The binder, an antibody Fv, covers a surface of helices and adjoining loops on the thylakoid-associated protein slr0729 from Synechocystis sp. This patch is rich in glutamate and lysine, includes a few nonpolar side chains, and takes in the target's C-terminus.

Target: MTSTTPEIEALAADIGEQIAIDVAKWNLFLAEAHLHIPLAERVYPLLEKDELGRAGVEAALKDLSVAIGGGKVNISLLDALSSTMVNRLLTLLEEYQSKNF

Starting design: VH: QVQLVQSGAEVKKPGASVKVSCKASGYTYTSVMIHWVRQAPGQGLEWMGRIHVKDGITKYAPRLQDRVTMTRDTSTSTVYMELSSLRSEDTAVYYCARRGDYPGGQMAYWGQGTTVTVSS VL: DVVMTQSPLSLPVTLGQPASISCKSSQSYPRSSGSSSLNWFQQRPGQSPRRLIYEASKRASGVPDRFSGSGSGTDFTLKISRVEAEDVGVYYCMQKLGGLITFGQGTRLEIK

Structure prediction before any mutation:
Amino acid sequence: MTSTTPEIEALAADIGEQIAIDVAKWNLFLAEAHLHIPLAERVYPLLEKDELGRAGVEAALKDLSVAIGGGKVNISLLDALSSTMVNRLLTLLEEYQSKNF
Amino acid sequence: QVQLVQSGAEVKKPGASVKVSCKASGYTYTSVMIHWVRQAPGQGLEWMGRIHVKDGITKYAPRLQDRVTMTRDTSTSTVYMELSSLRSEDTAVYYCARRGDYPGGQMAYWGQGTTVTVSS
Amino acid sequence: DVVMTQSPLSLPVTLGQPASISCKSSQSYPRSSGSSSLNWFQQRPGQSPRRLIYEASKRASGVPDRFSGSGSGTDFTLKISRVEAEDVGVYYCMQKLGGLITFGQGTRLEIK
């Protein structure tokens, strides 16, 4: 069992309110999908280690599963986000790192 | 490959300012931090601060924040470190350093160093 | 404020023998990511620092496998399994916590 820190919770809130799954006709912010904290936990080390970039963010997204089609199909979160949303996530993280690291 | 090339040696009097440049090449992703680290003769490494190249936002070591200014010129891929109100204790070699590519972050690439001598 | 304390500060070693350098942080990071920010650097005489180890235990590209890092929490160790003449220099640990970077004082490795 892993506890979250206030820093991870703050990042997760930002992610969860700004990044949305948009697959087929399904529009869902990551906070509503309960994916904002798991994603924040995976990307926060990239900020700490000064490893932020497209490759690291995509790896974190690929590591998370999203169930679609009424739970019949699992895809990665990377596949569930538009390229625009992935770019927006990278920009959000870049701004967070610049401000806080 | 990533390279950081710094400006040449400087000799300054106490009370003056010095501005050292660090020109970066060999990479395309600019949302990175360039750090400045100095080393007085016979002494260890001292972190001075960093600048985020894309947005110019800085963070400085508390001991130096009143005297150090870091800037960048994205058109020339160059960052600058300026230290004002120089003292003899500021005599040192000044290095810039940049993160590595994913995976393998912090301070993977270092400039050749710039010697700054402060003497009356 | 984080303080990184290295020991020993001076390390004379016979060629071909092992060497071990300790680095202790005054503050542990509340998550394992604190260990992830621990780096080791080598500075040969007259040269810029060179990164040896990142994330406490991962060797940087081009670093010989005789160098290894270990540790977690507040206690970290750099080991050289068999010292060579080219290993002469000063070794620094470094940690990034809270957006600030702190170096250890350095350990001077010399061939005796």

All structures and binding outcomes here are computational predictions, and none has been measured. Numbering is sequential along each chain. Binder residues are marked heavy or light, and unmarked residues belong to the target. Each variant is built on and compared with the template, the best design up to that point.

## Variant 1: heavy Q106F, light S33Q

Relative to the starting template, heavy Q106F with light S33Q makes the Fv a far poorer predicted binder. In the template, heavy Gln106 in CDR-H3 hydrogen-bonds to the Glu48 backbone and rests against Lys49, while light Ser33 in CDR-L1 only grazes Glu48. The variant cannot be placed reliably, so its contacts are unknown.

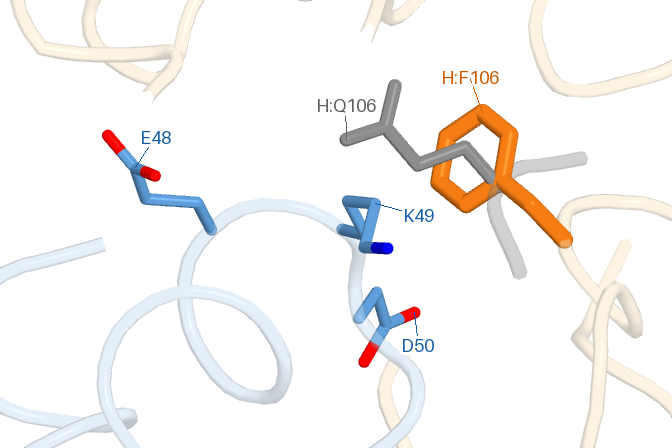
Heavy Q106F, with the old side chain gray, the new one orange, and target Glu48, Lys49 and Asp50 blue. Each close-up shows one of several predicted models, with close polar atoms joined by dashes; the text follows the consensus of the predictions, so the two can differ.

## Variant 2: heavy Q106T

For heavy Q106T, the computed verdict is strongly unfavorable. No dependable pose emerges. Threonine is polar but shorter than glutamine, and may be unable to make the bond to Glu48 that plausibly steadies the starting pose.

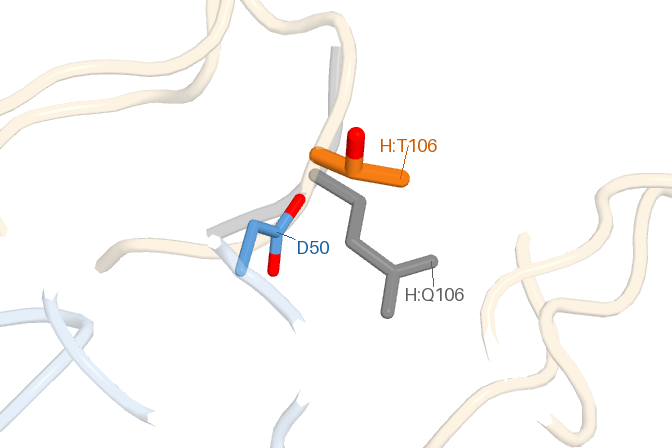
Heavy Q106T near Asp50, with the template superposed on the new pose.

## Variant 3: heavy I57V, heavy Q106F

The variant carrying heavy I57V and Q106F is predicted to bind about as tightly as the template. Its pose, however, differs. Heavy Phe106 lies against Phe101, and heavy Val57 in CDR-H2 loses the contact that isoleucine makes with Ser98. The aromatic pairing may offset the losses, but the template is unchanged.

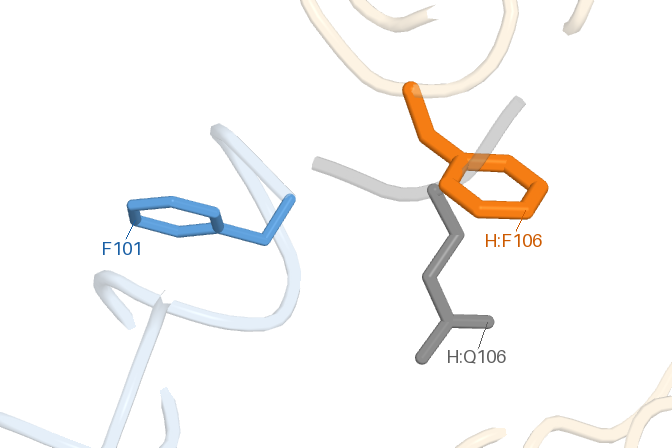
Heavy Q106F near Phe101, with the template superposed on the new pose.

## Variant 4: heavy Y102D

Introduced into the template, heavy Y102D severely impairs modelled binding. Heavy Tyr102 in CDR-H3 contacts Leu46, Glu51, Ala55 and Gly56, whereas the aspartate variant has no reliable pose. Exchanging a broad ring for a negative charge beside Glu51 probably costs packing and adds repulsion.

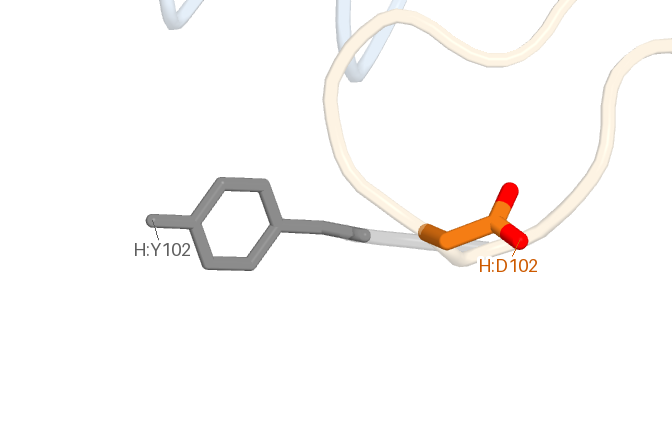
Heavy Y102D after superposition, with no target residue near enough to draw.

## Variant 5: heavy I57R, heavy Q106Y

Heavy I57R and Q106Y together strongly disfavor predicted binding. They replace side chains that touch Ser98, Glu48 and Lys49 with bulkier ones. The resulting pose is uncertain, and the effects of the two cannot be separated.

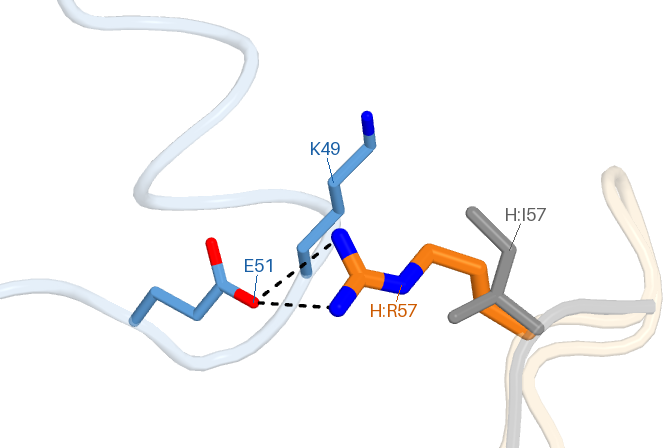
Heavy I57R near Lys49 and Glu51, with the template superposed on the new pose.

## Variant 6: heavy R99Y

Compared with the template, heavy R99Y is expected to give a much poorer binder. Heavy Arg99 in CDR-H3 hydrogen-bonds to the backbone of Asp50 and Leu52 and lies along Asp50 and Glu51. Tyrosine lacks the positive charge and multiple donors that suit this acidic loop, which may explain why no credible pose results.

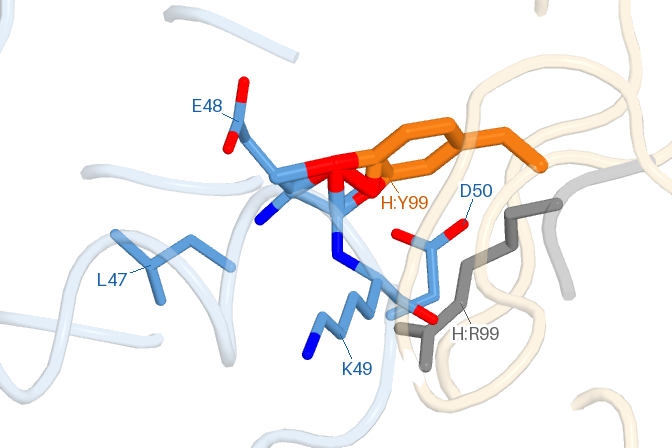
Heavy R99Y after superposition, with Leu47, Glu48, Lys49 and Asp50.

## Variant 7: light R31L, light S33Q

For light R31L with S33Q, the predicted verdict is favorable. Before replacement, these CDR-L1 positions merely brush Ser3 and Glu48. Afterwards, light Leu31 packs against Glu48 and Lys49, light Gln33 meets Pro45, and light Ser32 between them hydrogen-bonds to Glu48 through both backbone and side chain. Leucine may suit the aliphatic stems of the charged target residues, although neither replacement is tested alone. Both enter the template.

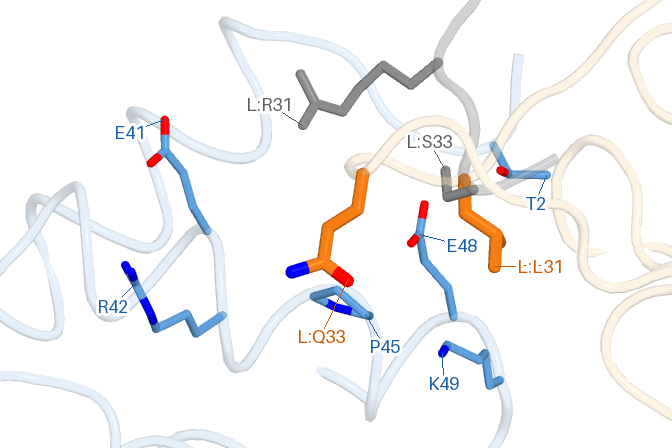
Light R31L and S33Q after superposition, with target residues including Pro45, Glu48 and Lys49.

## Variant 8: light G98K

The light G98K variant is computed to bind more tightly than the template. Neither residue at this CDR-L3 position contacts the target consistently. Elsewhere, heavy Met33 loses contact with Phe101, and heavy Tyr102 with Leu46 and Glu51. The contacts do not explain the gain, but light Lys98 is carried forward.

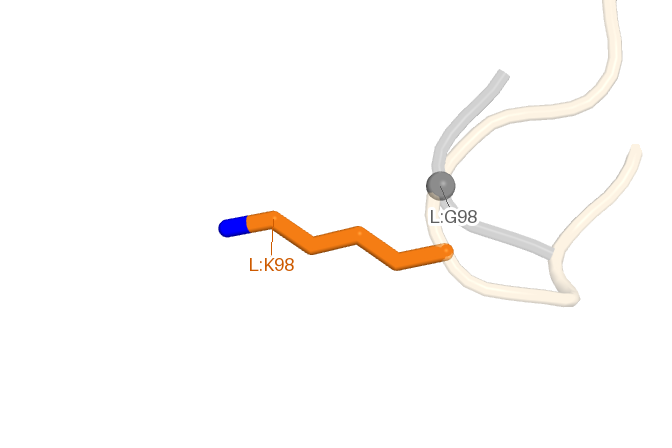
Light G98K, with no target residue near enough to draw.

## Variant 9: heavy S31A, light S32V

Introduced together, heavy S31A and light S32V have little effect on predicted binding. Heavy Ala31 rests on Glu94, as serine does. Light Val32 gives up the side-chain hydrogen bond to Glu48, keeps the backbone one, and touches Ile8 as well as Tyr44. Added nonpolar contact may balance the lost bond. Neither replacement is kept.

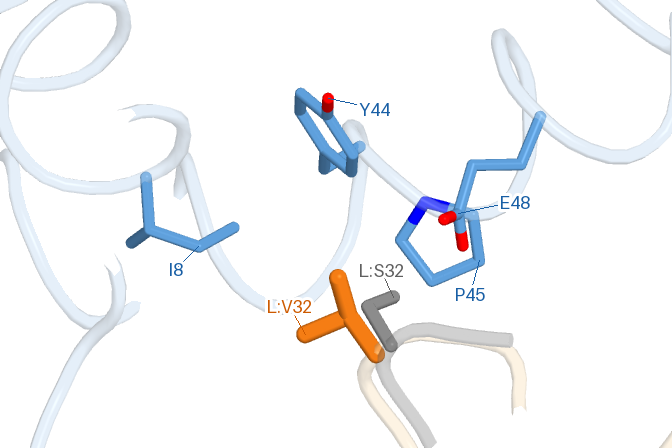
Light S32V with Ile8, Tyr44, Pro45 and Glu48.

## Variant 10: heavy Q106F

Within CDR-H3, heavy Q106F alone favors modelled binding. The glutamine's bond to the Glu48 backbone gives way to ring packing against Asp50. Light Lys96 now bonds to that backbone, and heavy Arg99 gains a salt bridge with Asp50.

The contrast with variants 1 and 3 suggests that context matters. With the light chain holding Glu48, the glutamine may have become dispensable. Heavy Phe106 joins the template.

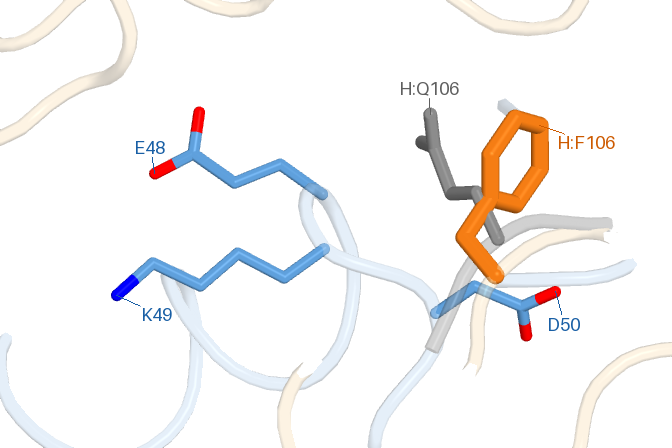
Heavy Q106F with Glu48, Lys49 and Asp50.

## Variant 11: light K98P

Relative to the template, light K98P yields a roughly equivalent predicted binder. Light Lys98 only skims Glu7, Asn100 and Phe101, whereas proline settles against Phe101. A positive charge therefore seems unnecessary here, though the template retains lysine.

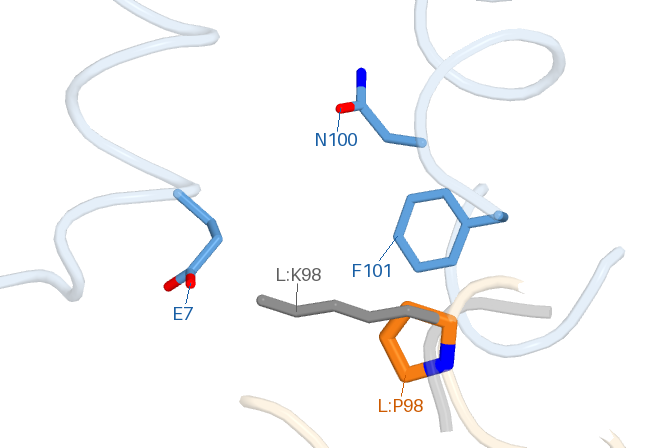
Light K98P with Glu7, Asn100 and Phe101.

## Variant 12: light K96H

For light K96H, the computed verdict is neutral. Histidine loses the lysine's bond to the Glu48 backbone, and the salt bridge from heavy Arg99 to Asp50 disappears. New bonds from heavy Lys59 to the backbone of Asn100 and Phe101 may compensate. The replacement is not adopted.

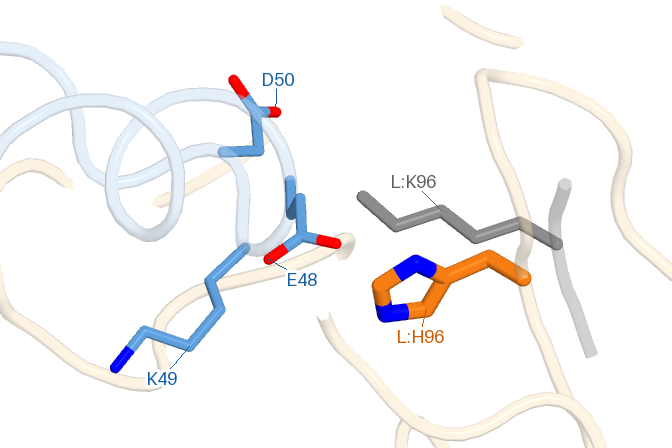
Light K96H with Glu48, Lys49 and Asp50.

## Variant 13: heavy M33Q

The heavy M33Q variant is predicted to bind less tightly than the template. Heavy Met33 in CDR-H1 packs against Gln97, while glutamine instead hydrogen-bonds to the Phe101 backbone. Heavy Arg99 loses its salt bridge, and light Lys96 its bond to Glu48. The new bond apparently does not repay these losses and the missing packing, and methionine stays.

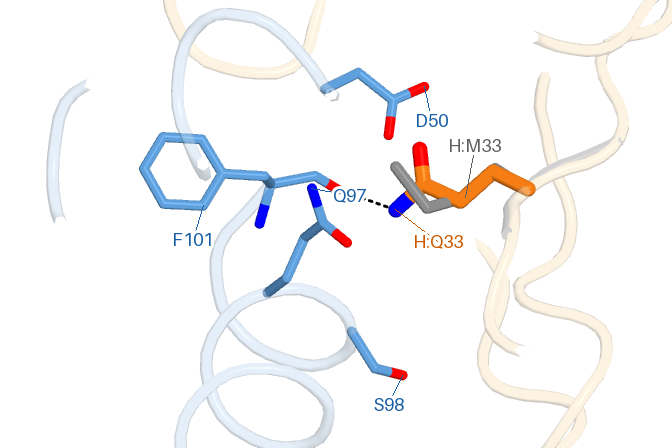
Heavy M33Q with Asp50, Gln97, Ser98 and Phe101.

## Variant 14: heavy D55N

Placed in CDR-H2, heavy D55N impairs expected binding. Both aspartate and asparagine hydrogen-bond to Ser98, so the local contact does not account for the result. The cost may lie elsewhere, since heavy Tyr29 stops packing against Gly53 and Glu94, and heavy Lys59 against Phe101. Aspartate is retained.

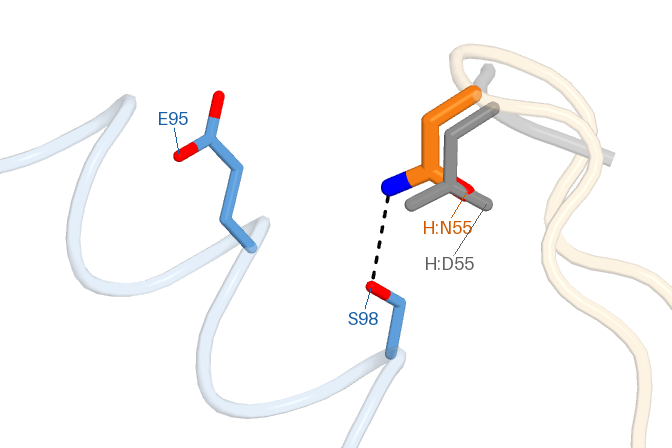
Heavy D55N with Glu95 and Ser98.

## Variant 15: light Q33D

Within CDR-L1, light Q33D has a neutral influence on predicted binding. Aspartate preserves the contact with Pro45 and adds a salt bridge to Lys49. The cost of stripping water from both charges may cancel their attraction. The template keeps glutamine.

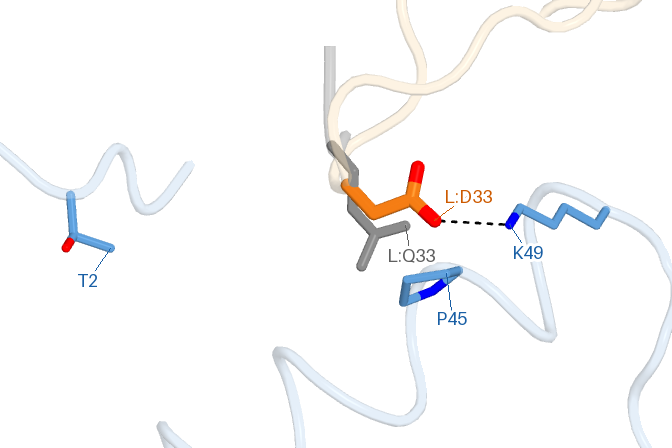
Light Q33D with Thr2, Pro45 and Lys49.

## Variant 16: heavy I57V, light Q33D

Against the template, heavy I57V with light Q33D gives a binder of similar computed strength. Heavy position 57 scarcely reaches Ser98 with either side chain. Light Asp33 again pairs with Lys49, and CDR-L1 adds backbone hydrogen bonds to Thr2 and Ser3, perhaps worth little because chain ends are often mobile. Neither replacement is carried forward.

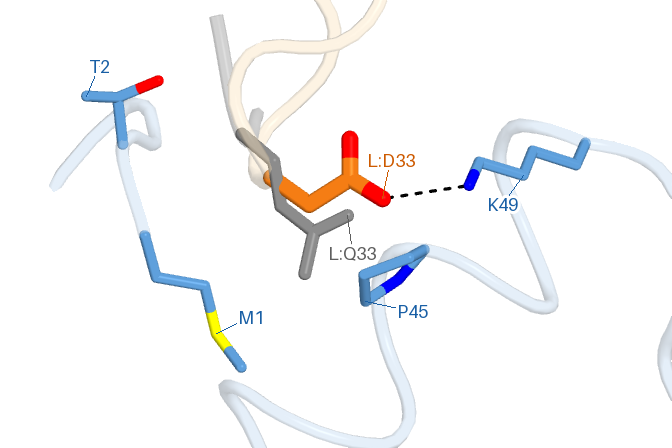
Light Q33D with Met1, Thr2, Pro45 and Lys49.

## Final design and target preferences

The best design is variant 10, which carries heavy Q106F and light R31L, S33Q and G98K. It is predicted to bind far better than the starting design, with a confidently modelled interface.

Final design: VH: QVQLVQSGAEVKKPGASVKVSCKASGYTYTSVMIHWVRQAPGQGLEWMGRIHVKDGITKYAPRLQDRVTMTRDTSTSTVYMELSSLRSEDTAVYYCARRGDYPGGFMAYWGQGTTVTVSS VL: DVVMTQSPLSLPVTLGQPASISCKSSQSYPLSQGSSSLNWFQQRPGQSPRRLIYEASKRASGVPDRFSGSGSGTDFTLKISRVEAEDVGVYYCMQKLKGLITFGQGTRLEIK

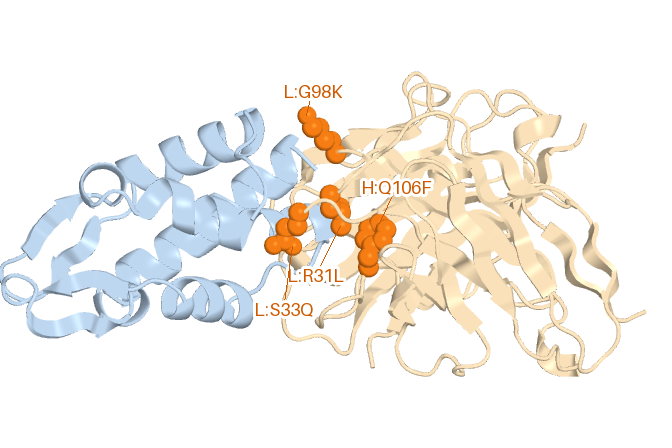
The final complex, with the target pale blue, the binder pale orange, and side chains that differ from the start as orange spheres.

The predictions favor a binder that holds the Glu48 to Leu52 segment with both chains. Heavy Arg99 supplies positive charge and hydrogen-bond donors, and phenylalanine suits heavy position 106 once the light chain engages Glu48. In CDR-L1, the favored combination is leucine at 31, a backbone bond to Glu48 from 32, and glutamine or aspartate at 33 against Pro45. Light Glu55 pairs with Lys49, and light position 98 accepts lysine or proline.

Along Glu94 to Phe101, the models prefer nonpolar methionine to glutamine at heavy 33, and charged aspartate to asparagine at heavy 55. Heavy Tyr29, Arg50, His52, Lys54 and Lys59 also contact this stretch but are untested.

The predictions argue against tyrosine at heavy 99, aspartate at heavy 102 and threonine at heavy 106, at least in the starting design. They also show no clear reward for an extra salt bridge to Lys49 or for bonds to the target's N-terminus.